Researcher: The target is an archaeal prefoldin subunit alpha, with this sequence: MENNPDLEQQLSQYRYIKEQREMFQGQFEIINASLGNLYTTKLTLDNLKEGVNENDEILVPIGGLTSIKATIKDTKKVLVYVKNDTIIEKTVEEAIEFISKLIDQHNTQLKFLQERIFNLDLNLQSMNQMLQSRMTQK

The starting design is a minibinder: MSPEAEEKRKKKIRAFAAGLLRELLENLDESNAESIYKEAEFVANQLEDVDEKIKPYVERLKKAASDRKSVEVVGEAARALLEALEQ

In silico complex, binder last:
Amino acid sequence: MENNPDLEQQLSQYRYIKEQREMFQGQFEIINASLGNLYTTKLTLDNLKEGVNENDEILVPIGGLTSIKATIKDTKKVLVYVKNDTIIEKTVEEAIEFISKLIDQHNTQLKFLQERIFNLDLNLQSMNQMLQSRMTQK
Amino acid sequence: MSPEAEEKRKKKIRAFAAGLLRELLENLDESNAESIYKEAEFVANQLEDVDEKIKPYVERLKKAASDRKSVEVVGEAARALLEALEQ
Repeated sequence: MENNPDLEQQLSQYRYIKEQREMFQGQFEIINASLGNLYTTKLTLDNLKEGVNENDEILVPIGGLTSIKATIKDTKKVLVYVKNDTIIEKTVEEAIEFISKLIDQHNTQLKFLQERIFNLDLNLQSMNQMLQSRMTQK
Repeated sequence: MSPEAEEKRKKKIRAFAAGLLRELLENLDESNAESIYKEAEFVANQLEDVDEKIKPYVERLKKAASDRKSVEVVGEAARALLEALEQ
């Protein structure tokens, strides 16, 4: 069966936009999961700031079935991993501010991604209707 | 993640980012400046830790966008990064 160059070009463009949409969706899912972890981190830091005393016992999991008892050595400072496996020490208040900024950045990225995905989905819907019409024409 | 899978992931990210940079360069307009800044920041973040050779270009683009430099300055940084990606 002969290739129709115009139709093949449209199909190629459709596949390209679909792949672009899938890349945006993949990034949305990654950032959204990271946002969830940041909220959990912020909650823990808020609790550390407000309610944890030196020598309070905590449970530290060591695998799936066992925990050990521990105390928090330093309730005023935390270690924060940044890029390239670099660790820096921050006060709890500095860490809360740092995590809050990351949360804001992630929310901005998610909004950007939602808008791009929405627009790509509109384009794909329009292109799909046009392609279906051309493929079913007698 | 295996070394082969990681290299394949980085190759896909480079291609994706290059496409976004081409789109950005085709639509440079001060009336769209905020959208341009957001896309430039997104692309720079995607290319973080992908290739040490492009790192200066990634940082240049990210800084230009985060500082809200003129669309022309952001465009110059984006073009330089795109050229580096295509080497």

Where do they meet?

Modeller: On a mostly helical surface of the target. Every structure and binding verdict here is a prediction from a modelled interface, not a measurement.

From the binder's first helix, Phe16 lies against target Gln20, Met23 and Phe24, and Leu20 also meets Phe24. From its second helix, Phe42 nestles among target Phe24, Gln27, Phe112 and Leu113, while Gln46 hydrogen-bonds to Gln27. Binder Glu23 and Glu39 form salt bridges with target Arg116, and binder Glu48 forms one with target Lys83.

Researcher: Take Glu48→Trp, which replaces that loop residue paired with Lys83. If this variant were built, would it be expected to beat the starting design?

Modeller: Probably not; they'd be about even, so the starting design remains the running best. The salt bridge goes, and the tryptophan only grazes target Asn84. That suggests the bridge contributes little, as is common for charge pairs exposed to water.

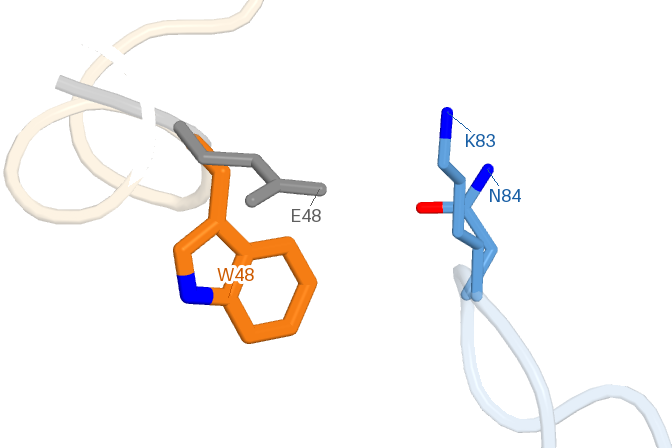
Glu48→Trp near target Lys83 and Asn84, with the old side chain gray, the new one orange and target residues blue. Here and below, any dashes link polar atoms that lie close in one sampled model; the text goes by what most predictions agree on, which may be fewer bonds.

Researcher: Binder Phe42 contacts target Phe24, Gln27, Phe112 and Leu113. Does Phe42→Glu make the predicted binding less effective?

Modeller: Yes, less effective, and the change is dropped. The variant has no reliable pose, so its contacts can't be read. The likely trouble is that glutamate removes a broad aromatic surface and brings a charge into a largely hydrophobic patch, where little could compensate it for losing water.

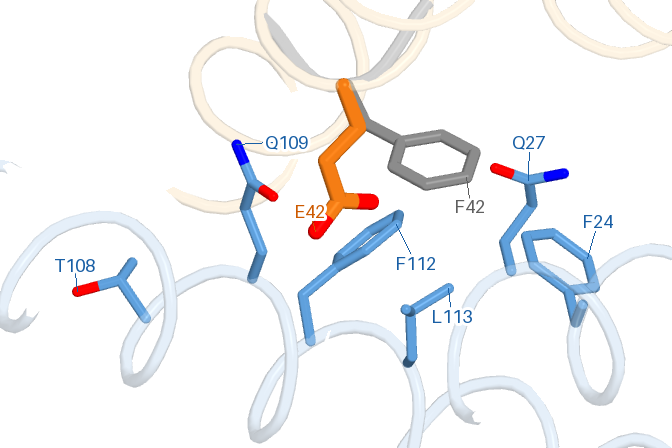
Phe42→Glu laid onto the earlier pose, with target Phe24, Gln27, Thr108, Gln109, Phe112 and Leu113.

Researcher: Glu59, on the binder's third helix, has no consistent contact with the target. In deciding what to keep, should we expect Glu59→Tyr to bind worse than the running best?

Modeller: No, about the same, and we keep the glutamate. The variant's placement on the target is uncertain, though, so there are no contacts to explain the tie or to show whether the ring finds a partner.

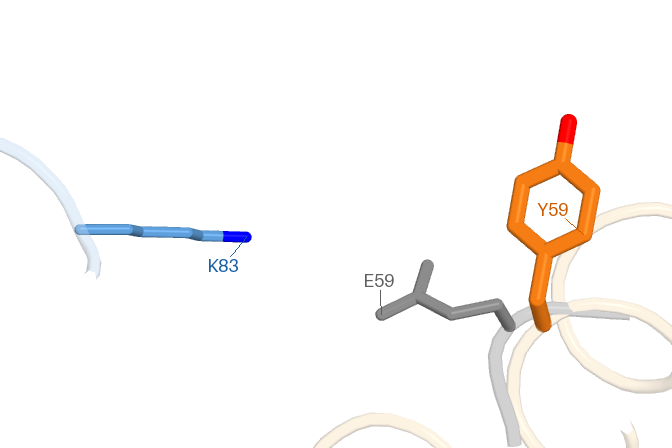
Glu59→Tyr, shown with target Lys83.

Researcher: At the same position, is the Glu59→Gln variant predicted to be a stronger binder?

Modeller: No, it should bind about as well, and it isn't kept. Glutamine preserves the shape, removes the charge and likewise makes no lasting contact. With acid, amide and aromatic side chains all level, this position seems to matter little to the interface.

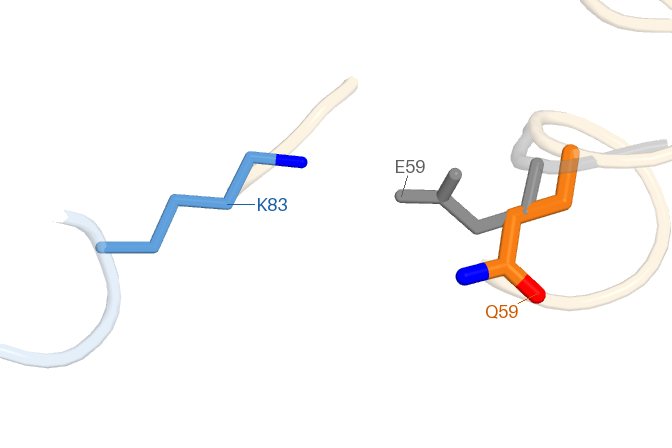
Glu59→Gln, shown with target Lys83.

Researcher: Lys38, on the binder's second helix, just brushes target Phe112. Assuming Lys38→Gly were built, would it beat the running best?

Modeller: Most likely, yes, and by a large predicted margin. It becomes the running best. The glycine itself only skims target Thr108, Gln109 and Phe112, but the binder shifts its pose. Binder Glu41 now rests against target Gln105 and Gln109, and binder Asn45 hydrogen-bonds to Gln109.

I infer that the long lysine holds the helices apart, and that removing it lets its neighbours reach the target. Glycine usually costs a helix some stability, but here the room appears to be worth more.

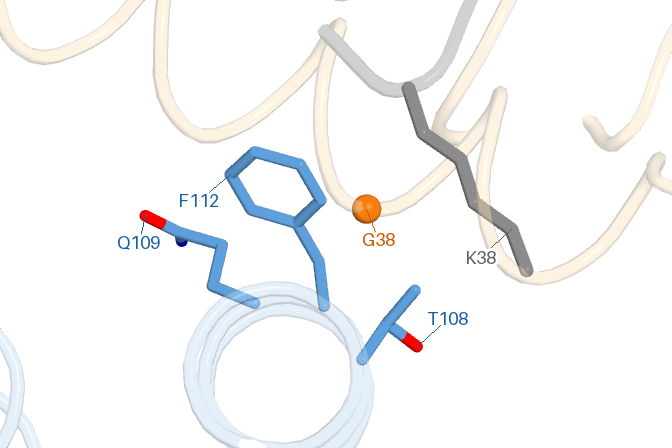
Lys38→Gly, with target Thr108, Gln109 and Phe112.

Researcher: In this new pose, binder Glu39 lies against target Phe112. Does Glu39→Met render the binder less effective in the predictions?

Modeller: Yes, far less effective, so Glu39 stays. No dependable pose emerges. Methionine might seem a good neighbour for an aromatic ring, but target Arg116 is also nearby and pairs with this glutamate in the starting design. Losing the acid there may matter, although that bridge isn't evident in the running best.

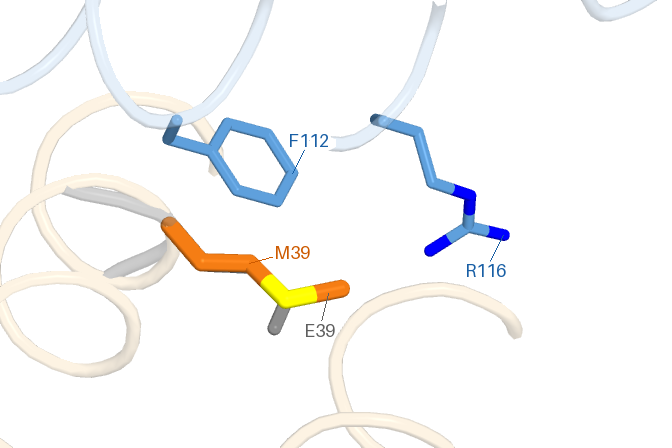
Glu39→Met laid onto the earlier pose, with target Phe112 and Arg116.

Researcher: Lys8, early in the binder's first helix, makes no steady contact with the target. Should Lys8→Glu bind worse than the running best?

Modeller: No, the prediction is about the same, and the lysine is retained. The glutamate doesn't engage the target either. Reversing the charge probably makes so little difference because the position is remote from the interface.

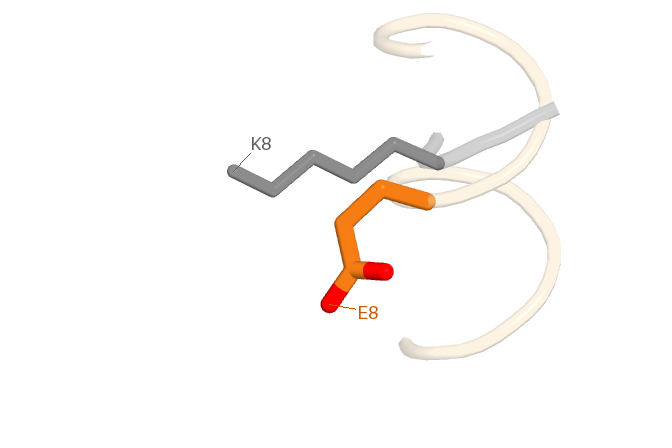
Lys8→Glu, with no target residue close enough to be drawn.

Researcher: Binder Phe16 now sits against target Met23 and Phe24. Is the Phe16→Tyr variant expected to be a stronger binder?

Modeller: No, a much weaker one, and it is set aside. Its pose is too uncertain to interpret. Tyrosine adds only a hydroxyl, so a plausible reading is that the ring fits snugly in nonpolar surroundings, with no space or hydrogen-bond partner for a polar tip.

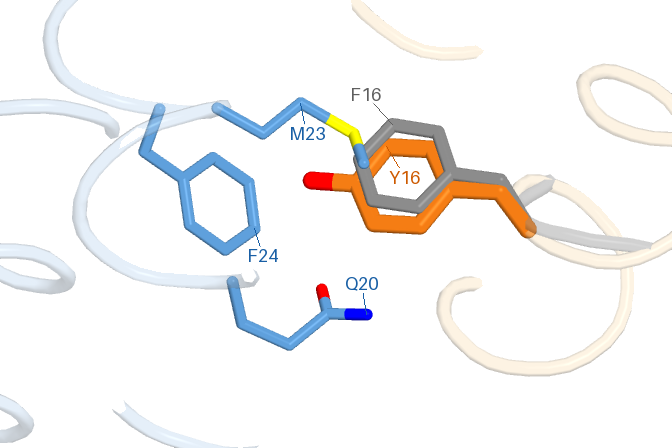
Phe16→Tyr laid onto the earlier pose, with target Gln20, Met23 and Phe24.

Researcher: Suppose Phe16→Leu were built, putting an aliphatic side chain by Met23 and Phe24. Would it beat the running best?

Modeller: Probably not; it is predicted to fall far short, again without a settled pose. Leucine is hydrophobic, but it is smaller and lacks a flat face. It presumably can't reproduce the way an aromatic ring packs against methionine and another ring.

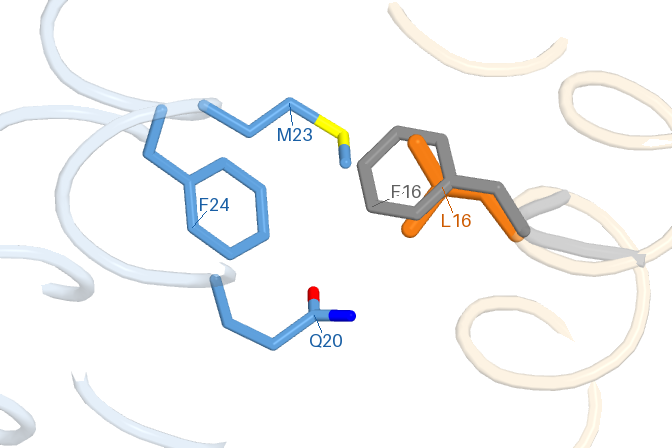
Phe16→Leu laid onto the earlier pose, with target Gln20, Met23 and Phe24.

Researcher: And does Phe16→Ile, at that same contact, make the modelled binding less effective?

Modeller: Yes, much less, with no trustworthy placement on the target. Isoleucine branches close to the backbone and also lacks the ring's reach. Taken together, these variants suggest that the spot needs phenylalanine's particular shape as well as its nonpolar character. Phe16 stays.

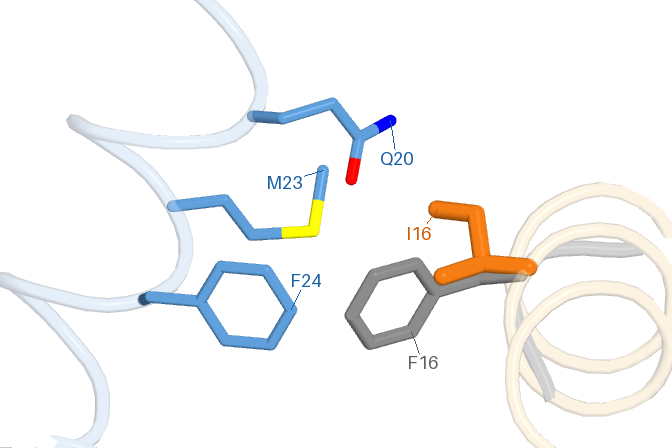
Phe16→Ile laid onto the earlier pose, with target Gln20, Met23 and Phe24.

Researcher: Binder Gly38 makes only glancing contact with target Thr108, Gln109 and Phe112. Should we expect Gly38→Leu to bind worse than the running best?

Modeller: Yes, worse, so we keep the glycine. Leucine does pack against Phe112, but the pose moves. Binder Glu41 loses its contacts with target Gln105 and Gln109, and binder Asn45 loses its hydrogen bond to Gln109. These are the very contacts that appear when lysine is removed. Since a charged and a hydrophobic side chain both go without them, bulk is the likely obstacle.

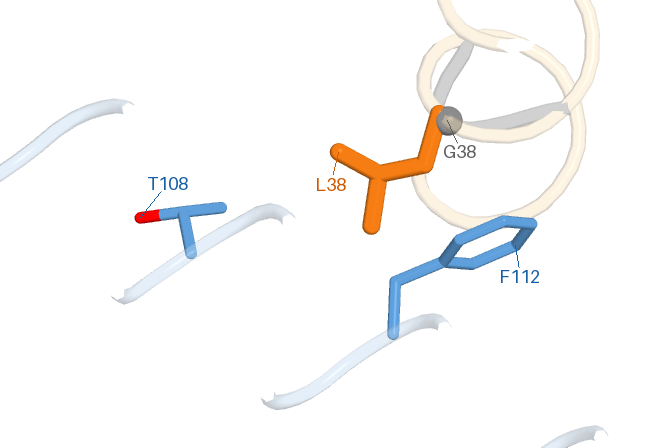
Gly38→Leu, with the old binder laid onto the new pose and target Thr108 and Phe112 drawn.

Researcher: Back to binder Glu39, beside target Phe112. Is Glu39→Trp predicted to give a stronger binder?

Modeller: No, a far weaker one, and it isn't carried forward. There is no convincing pose, so nothing shows the two aromatic side chains stacking. Like methionine, tryptophan gives up the negative charge near target Arg116, and its size may also crowd the interface.

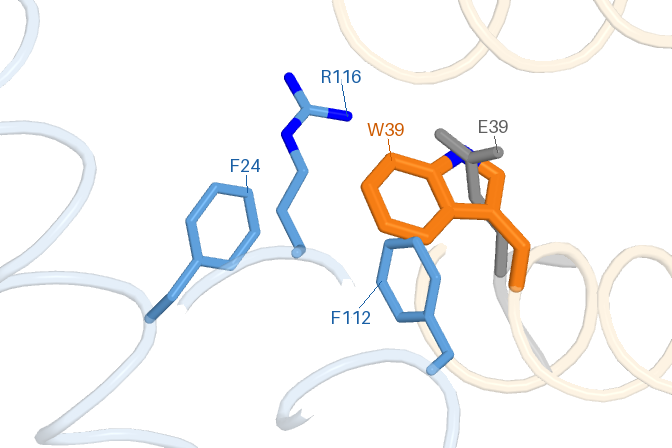
Glu39→Trp laid onto the earlier pose, with target Phe24, Phe112 and Arg116.

Researcher: In the running best, the binder's loop residue Glu48 has no persistent target contact. Would a Glu48→Ala variant be expected to come out ahead?

Modeller: Probably not; they'd be level, and Glu48 remains. Alanine makes no steady contact either. This agrees with the tryptophan result in the earlier pose: predicted binding seems to depend little on this side chain.

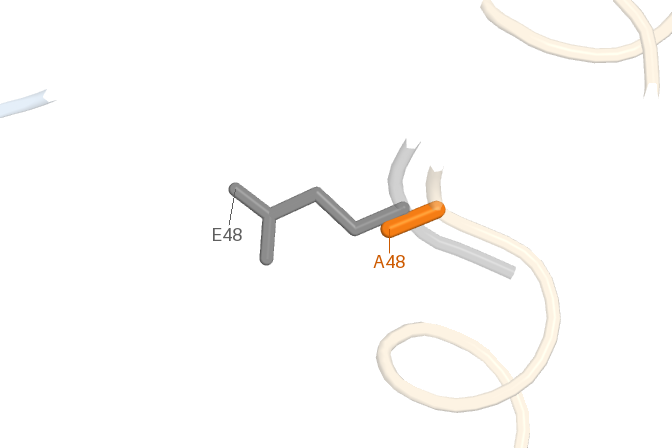
Glu48→Ala, with no target residue close enough to be drawn.

Researcher: Binder Gln46 hydrogen-bonds to target Gln27. Does Gln46→Asn leave the binder less effective?

Modeller: Yes, the prediction is far worse, and the glutamine is kept. The variant can't be placed with confidence. Asparagine offers the same amide on a side chain one carbon shorter, so it may simply fail to reach Gln27. It is also less comfortable in a helix, which could contribute.

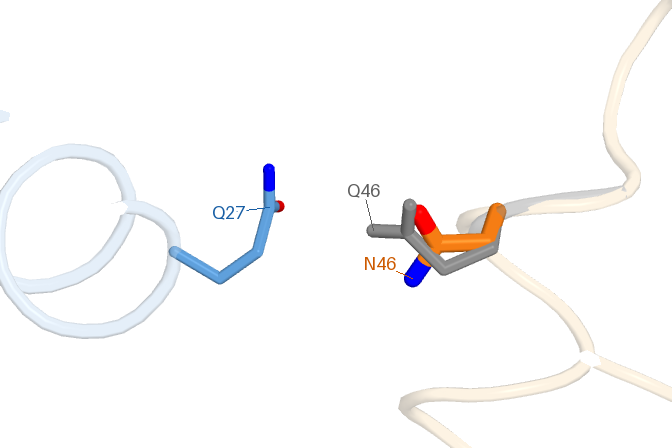
Gln46→Asn laid onto the earlier pose, with target Gln27.

Researcher: Glu39→Asp shortens the binder side chain lying against target Phe112 while keeping its charge. Should that variant bind worse than the running best?

Modeller: Yes, it is predicted to be much worse, with no clear pose, so we leave it behind. Charge alone therefore can't explain this position. Methionine offers length without the acid, aspartate the acid without the length, and tryptophan bulk. My inference is that glutamate suits because it can lie along Phe112 while extending a carboxylate toward Arg116.

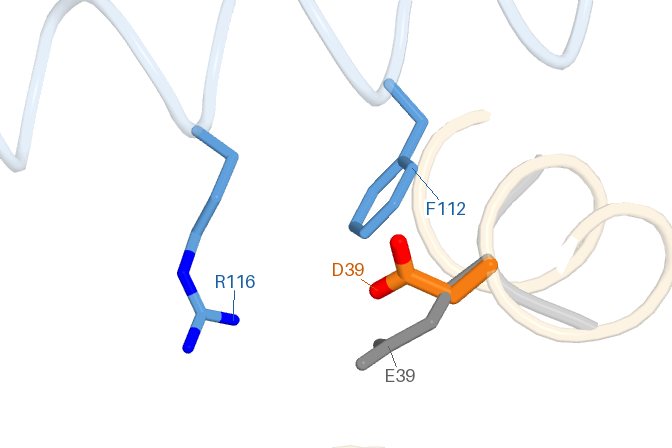
Glu39→Asp laid onto the earlier pose, with target Phe112 and Arg116.

Researcher: Binder Glu41 rests on target Gln105 and Gln109. Is the Glu41→Ile variant a stronger binder?

Modeller: Yes, it is predicted to be much stronger, and it becomes the running best. Isoleucine keeps both contacts and also packs against target Thr108. Those residues are polar, but glutamine's carbon chain and threonine's methyl group offer nonpolar surface. Isoleucine probably covers that surface without the cost of partly burying a charge.

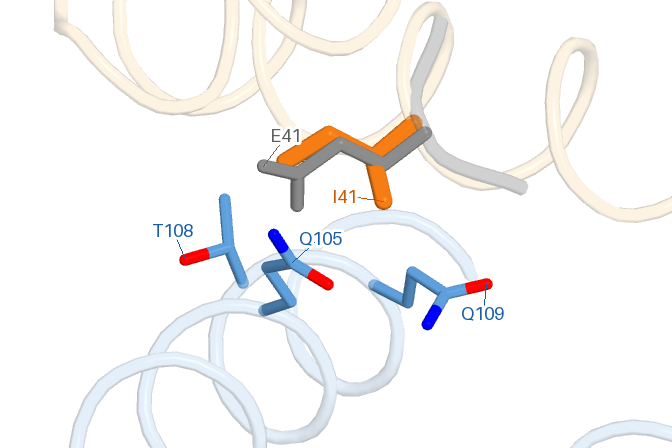
Glu41→Ile, with target Gln105, Thr108 and Gln109.

Researcher: Which design is best overall?

Modeller: The one carrying Lys38→Gly/Glu41→Ile. It is predicted to bind far better than the starting design, and its interface is modelled with confidence. Its sequence is: MSPEAEEKRKKKIRAFAAGLLRELLENLDESNAESIYGEAIFVANQLEDVDEKIKPYVERLKKAASDRKSVEVVGEAARALLEALEQ

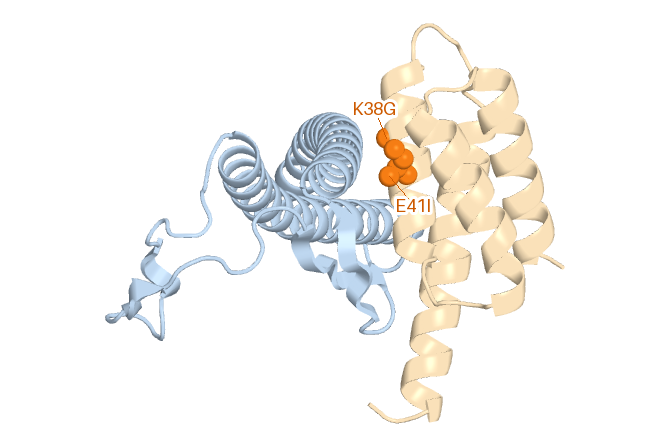
The final complex, with the target pale blue, the binder pale orange and the side chains that differ from the start as orange spheres.

Researcher: What does this target want from a binder?

Modeller: The predictions favor phenylalanine at binder position 16, against target Met23 and Phe24, and at 42, among target Phe24, Gln27, Ile31, Phe112 and Leu113. They favor glutamine at 46 to reach target Gln27, and glutamate at 39, which in the final model both packs against Phe112 and bridges to Arg116. Along the target's Gln105, Thr108 and Gln109, they favor glycine at 38, apparently to make room, and a nonpolar isoleucine at 41.

Polar contacts surround that core. Binder Glu23 pairs with target Arg116, Ser35 with Glu115, Asn45 with Gln109, Ser66 with Gln105, and Arg68 with Asp104 and Thr108, though no variant tests these binder residues. Binder Glu48 bridges to target Lys83 again, yet its position, like 8 and 59, seems indifferent to the changes tried.

The predictions argue against bulk at 38, an acid at 42, shorter side chains at 39 or 46, and hydrophobic replacements at 39. At 16, even close relatives of phenylalanine are best avoided.